The site on 7,8-dihydroneopterin aldolase poses a mixed chemical problem. A binder has to satisfy the backbone of a strand, cover a loop in which methionine and phenylalanine lie beside polar groups, and accommodate a helical segment bearing histidine and charged side chains. All structures and effects on binding described here are computed, and none has been measured.

Target sequence: MPTRRIFISGLALDARIGILEHERRATQPLHIDAEFDIDIMRNVDDHDIHSVLDYRRLREAIVEECTQAHVNLIETLTEQVAARLLADFDEIRSLRLRISKPMAFSDCAAVGVEIQISR

Starting minibinder, 94 residues: MSKLEKLFNEVLELIKELREENKDGKELHIAFVQDKDGKLKAGISDDEEELEKFVDEVSENAPKMAIFPVGKGFSKEKAKELARRINEKAKRLN

Here is the predicted structure of the unmutated complex.
């Protein structure tokens, strides 16, 4: 069965993430990469925006989930975002989601967690 | 890329430039803060309590920030030079 992959690359946002005191009261940059495998409807209708999944809604869901509250572990945040996306968008057949801290260490470009879920 | 991330990337080069071959000295940490007006400030210390005070002094509710380790290999003199040059870079980005 053919699928279409929607992707969001390098989405930057500010989140309260981590167990340290300053991480609870202040935000830090996170970078989000996501890929969504969506079942292809047989026809995309160029005159009907509802014939495709709106990636703006996908982006909005990620931003809302990452910024609504403090989370202790990046693993927990990643699971929460994935759960939100799968709950809100029945069209998603599979999801790859990576959340990165670009400013964690001076000797690597980023550290983070990646999850992949299929259904 | 945000101002904070731009400052971080520029500081990575300074860390490489100023680190000494001898790994004597204390482990340093850097704090970057962007206040609600968008102004960047930086603090450097081998004492985490001192950095927490710095963040408290320069930040207001819900500031944007990061604290990260930069390791050993900085004499007292090199750490001061690093601090001075980081703050110069922060001012240029403001």
């Amino acid at each position: 069965m053919p699928t279409r992959r929607i992707f969001i690359s390098g989405l930057a946002l500010d989140a309260r993430i981590g167990i340290l005191e300053h991480e609870r009261r202040a935000t830090q940059p996170l970078h989000i990469d996501a890929e969504f495998d969506i079942d292809i409807m047989r026809n995309v209708d160029d005159h009907d925006i509802h014939s495709v999944l709106d990636y703006r809604r996908l982006r909005e869901a990620i931003v809302e989930e990452c910024t609504q509250a403090h989370v202790n572990l990046i693993e927990t945040l990643t699971e929460q975002v994935a759960a939100r996306l799968l709950a809100d968008f029945d069209e998603i057949r599979s999801l790859r989601l990576r959340i990165s801290k670009p400013m964690a260490f001076s000797d690597c470009a980023a550290v983070g967690v990646e999850i992949q879920i299929s259904r | 890329m945000s101002k904070l991330e731009k400052l971080f990337n520029e500081v990575l080069e300074l860390i490489k430039e100023l680190r000494e071959e001898n790994k004597d000295g204390k482990e340093l940490h850097i704090a970057f803060v962007q206040d609600k007006d968008g102004k960047l400030k930086a603090g450097i210390s081998d004492d985490e309590e001192e950095l927490e005070k710095f963040v408290d002094e320069v930040s207001e509710n819900a500031p944007k920030m990061a604290i990260f380790p930069v390791g050993k290999g900085f004499s007292k003199e090199k750490a001061k030079e690093l601090a001075r040059r980081i703050n110069e870079k922060a001012k240029r980005l403001n």

In the starting model, binder P63 and M65 form backbone hydrogen bonds with target T27, placing the binder's third strand alongside a target strand. Binder L4, F8, F32 and A66 gather around target M103, while the binder's second helix reaches target H22 and R25. Each variant makes one edit to the current lead, the best design up to that point, and is compared with it.

The I67S variant, in the binder's third strand, is inferior by the score. Isoleucine rests against target H22, whereas the serine variant cannot be placed reliably on the target. Loss of nonpolar cover for the histidine ring is a plausible cause, although there are no dependable new contacts to examine.

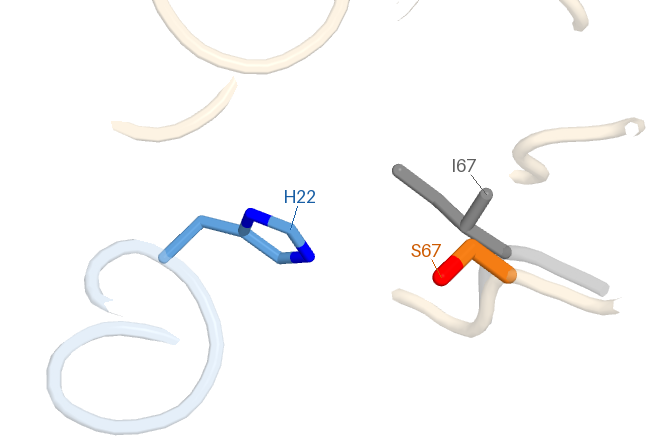
The I67S edit beside target H22, with the old side chain in gray, the new one in orange and the target in blue. Dashes in these pictures mark polar contacts in a single prediction; some don't hold up in repeat predictions, and the text doesn't count them.

With E52D, in the second helix, predicted affinity is essentially unchanged. Glutamate forms a hydrogen bond with target H22, and the shorter aspartate keeps no consistent contact with the target. The bond therefore appears to contribute little, and the starting design remains the current lead.

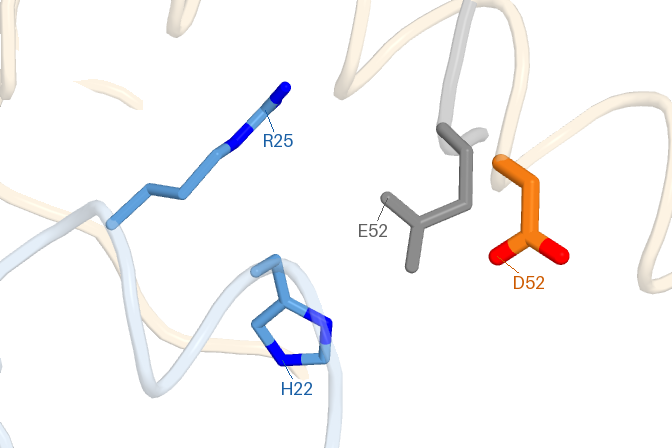
Binder E52D is shown with target H22 and R25.

Reversing the charge at the same position, E52K, is also computed to be neutral. Lysine likewise gives up the hydrogen bond to target H22 and finds no lasting partner. Water can often replace an exposed polar contact at little cost, which may explain both results. E52 is retained.

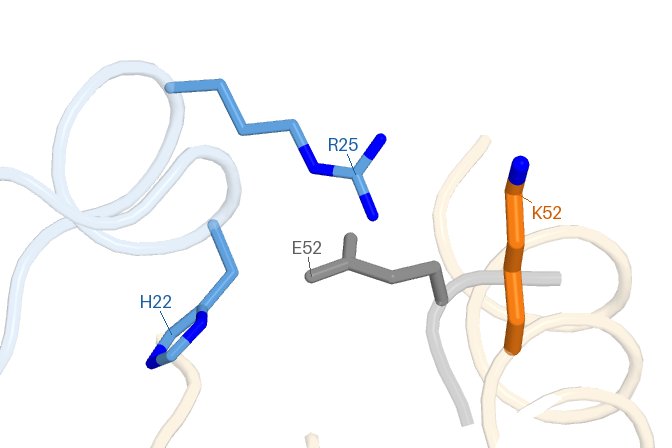
Binder E52K is shown with target H22 and R25.

With L12K, in the first helix, predicted affinity rises sharply. Leucine lies against target S106, and lysine preserves that contact while adding a hydrogen bond to the backbone of target C108. Its methylene groups probably stand in for leucine while its terminal amine reaches a carbonyl oxygen. Binder E52 loses its bond to target H22, an interaction that already looked dispensable. This variant becomes the current lead.

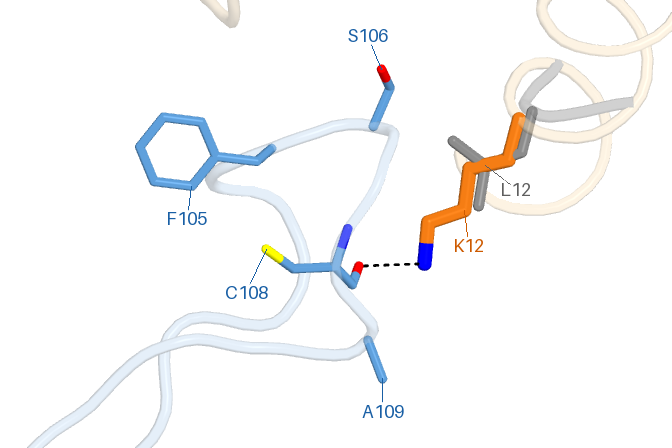
The L12K edit faces target F105, S106, C108 and A109.

The D56N variant, in the second helix, is level with the current lead by the score. Aspartate forms a salt bridge with target R25, which asparagine only grazes, and elsewhere binder F68 comes into contact with target S106. Either the salt bridge is worth little or the new contact offsets its loss. The edit is not carried forward.

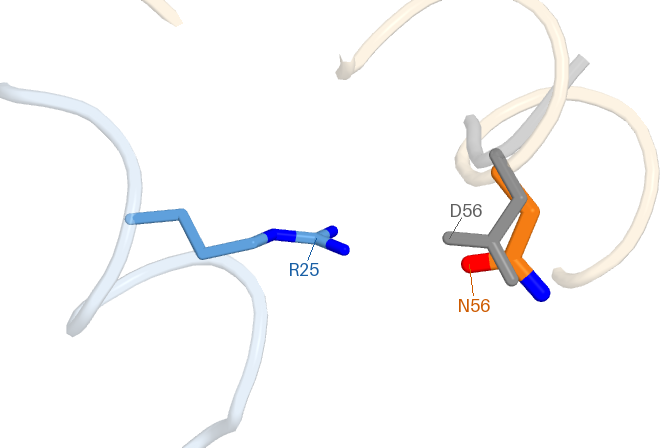
Binder D56N is drawn next to target R25.

The M65F edit, in the third strand, is computed to be unfavorable. Methionine contacts target H22 and A26. Phenylalanine keeps both, along with the backbone hydrogen bond to target T27, and also presses against target E23, T27 and Q28. Binder E52, V55 and D56 gain contacts with target H22, while binder E5 loses its contact with target P29. The broader contact does not itself explain the decline, but the rigid ring may fit only by shifting the binder into a less favorable position.

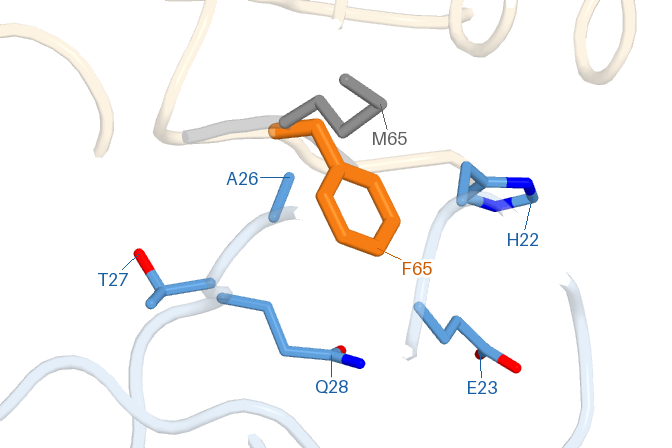
The M65F edit is shown among target H22, E23, A26, T27 and Q28.

Farther along that strand, P69L makes predicted affinity fall steeply. Proline sits against target F105, and with leucine the model yields no trustworthy arrangement of the complex. Since both residues are nonpolar, the position probably depends on proline's compact ring or on the way it restrains the backbone.

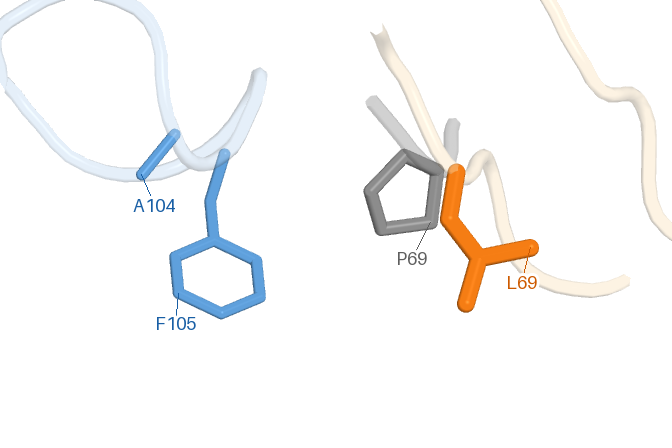
The P69L variant is overlaid on the earlier design's pose, with target A104 and F105.

The D56Y edit leaves predicted affinity about where it was. Tyrosine replaces the salt bridge to target R25 with packing against the same residue, and binder E52 recovers its hydrogen bond to target H22. Acidic, amide and aromatic side chains thus perform similarly here, suggesting that charge pairing with this arginine is optional. The current lead keeps D56.

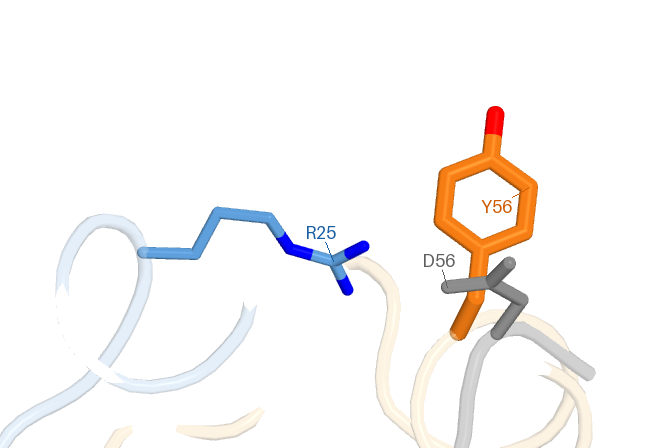
Binder D56Y is drawn next to target R25.

The M65A variant is superior by the score. Alanine gives up methionine's contacts with target H22 and A26 but preserves the backbone hydrogen bond to target T27. Binder E52 now bonds to the backbone of target H22 and lies against target E21, despite their like charges. Alanine ranks above methionine and methionine above phenylalanine, which suggests that a small side chain lets the paired strands and the neighboring helix settle more comfortably. The current lead becomes L12K/M65A.

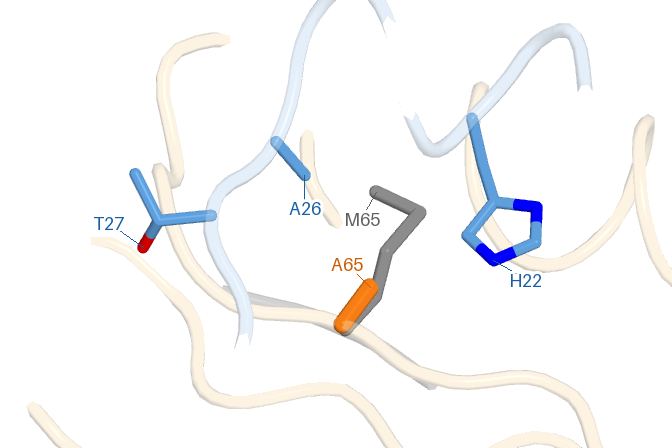
The M65A edit is shown with target H22, A26 and T27.

When K12L restores the starting residue in the first helix, predicted affinity falls. Leucine still contacts target S106 but cannot make the hydrogen bond to the backbone of target C108. Binder D56 also ends up near the like-charged target E21, which may add to the penalty. The comparison supports a preference for lysine with either methionine or alanine at binder position 65.

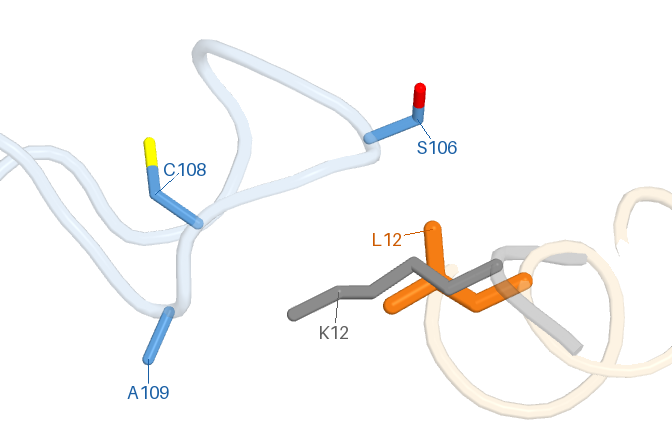
Binder K12L is shown with target S106, C108 and A109.

One helical turn along, I15H is computed to be strongly unfavorable. Isoleucine makes only glancing contact with target S106, whereas histidine forms a hydrogen bond to it and lies against both it and target D107. These added contacts do not account for the result. Isoleucine may support the binder's own packing, or the polar ring may be costly to remove from water.

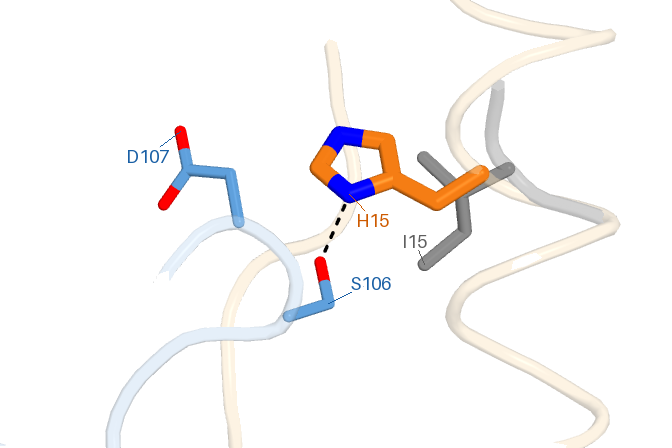
The I15H edit appears beside target S106 and D107.

The F8W variant, also in the first helix, is far inferior by the score. Phenylalanine contacts target M103. Tryptophan spreads across target P102, M103, F105 and S106 and donates a hydrogen bond to the P102 backbone. The contacts alone again give no reason for the loss, but the larger ring may crowd a loop that phenylalanine already fits.

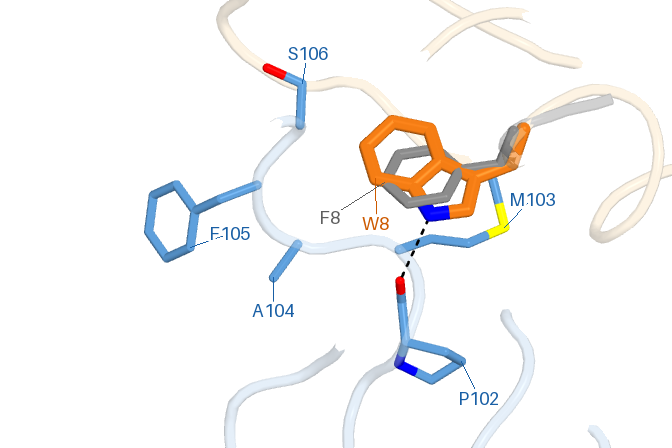
Binder F8W is shown against target P102, M103, A104, F105 and S106.

In the binder's first strand, F32L is computed to be favorable. Both side chains contact target M103, and with leucine, binder P63 gains contact with target A26 and binder F68 with target S106. The smaller, more adaptable side chain may maintain the nonpolar surroundings of the methionine while letting adjacent parts of the binder approach. The current lead becomes L12K/F32L/M65A.

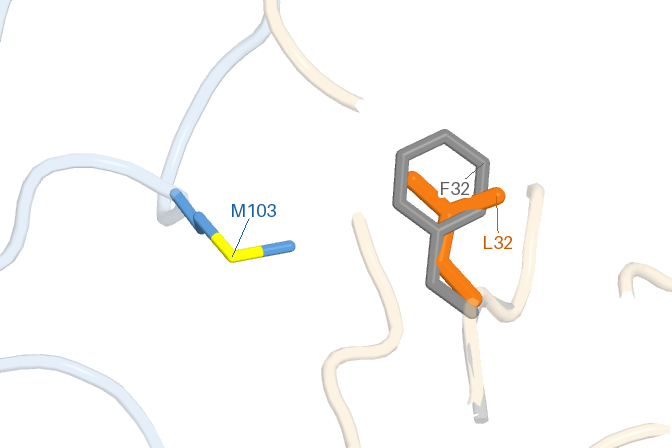
The F32L edit is drawn with target M103.

With F68Y, in the third strand, predicted affinity falls. Either ring lies against target S106, so the contacts leave the difference unexplained. The added hydroxyl gains no hydrogen bond to the target and could carry a cost if it is partly buried.

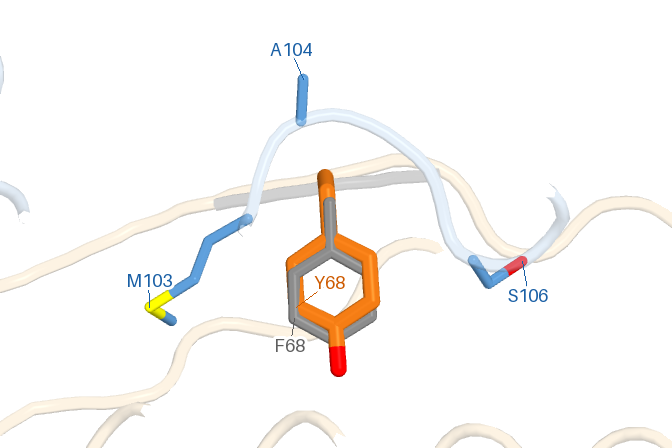
Binder F68Y is shown with target M103, A104 and S106.

The K12M variant is inferior to the current lead by the score. Methionine has a flexible, unbranched chain like lysine's and keeps the contact with target S106, but the hydrogen bond to the backbone of target C108 disappears. This points to the terminal amine as the likely source of lysine's advantage.

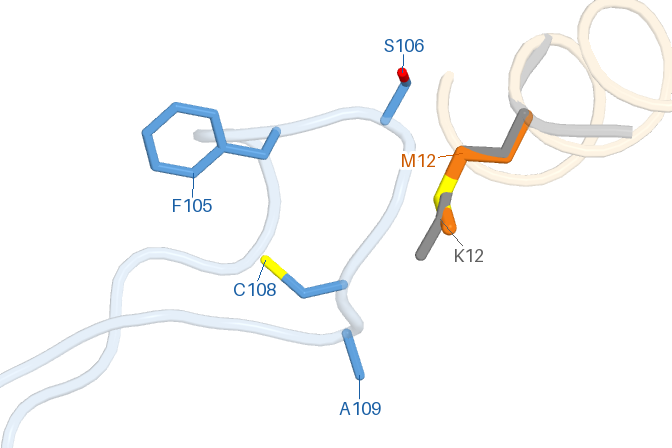
The K12M edit faces target F105, S106, C108 and A109.

At the same position, K12Y is computed to be highly unfavorable. Tyrosine contacts target S106 and D107, and the backbone of binder P69 gains a hydrogen bond to target S106, but the bond to target C108 is lost. Leucine and methionine also lack that bond and suffer less, so the bulky ring probably imposes an additional cost.

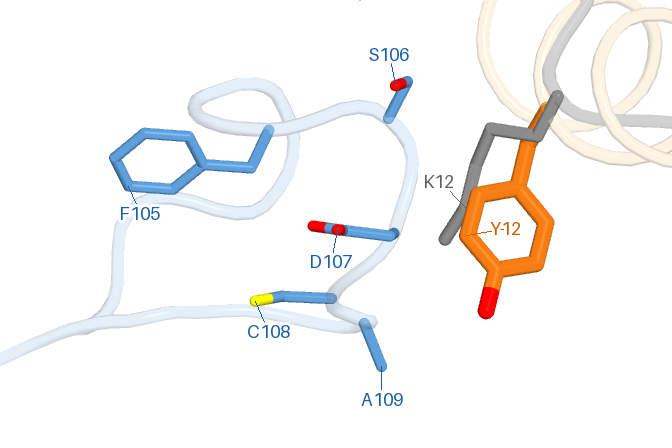
Binder K12Y is shown with target F105, S106, D107, C108 and A109.

The best design in the series is L12K/F32L/M65A. It is far superior to the starting design by the score, and its interface is predicted with confidence.

Final sequence: MSKLEKLFNEVKELIKELREENKDGKELHIALVQDKDGKLKAGISDDEEELEKFVDEVSENAPKAAIFPVGKGFSKEKAKELARRINEKAKRLN

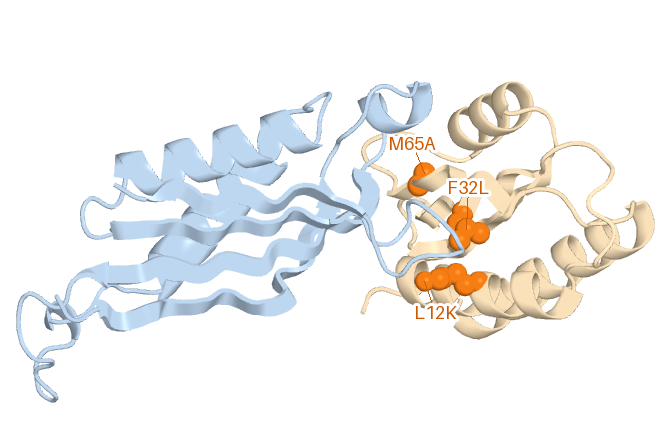
The whole final complex has the target in pale blue and the binder in pale orange, with the side chains changed by L12K/F32L/M65A as orange spheres.

Against this target, the predictions favor a binder that pairs its backbone with target T27 through P63 and a small residue at position 65, and that surrounds target M103 with the nonpolar side chains of L4, F8, L32 and A66. At binder position 12 they favor lysine, which can lie along target S106 and donate a hydrogen bond to the backbone of target C108. In the third strand, they favor keeping isoleucine at 67 against target H22, phenylalanine at 68 against target S106 and proline at 69 against target F105. The hydrogen bond from binder E5 to target H31 and the salt bridge from binder K64 to target D14 appear in both the starting and final models, although no variant tests them.

Binder positions 52 and 56 tolerate the changes in charge and shape examined, with no predicted gain. The predictions argue against larger rings at binder positions 8 and 65, an aromatic or purely nonpolar residue at 12, and more polar replacements at 15, 67 and 68. Several of these edits add contacts and still lower predicted affinity, so the favored design uses side chains that fit the available space and keeps its hydrogen bonds to the backbone of target T27 and C108.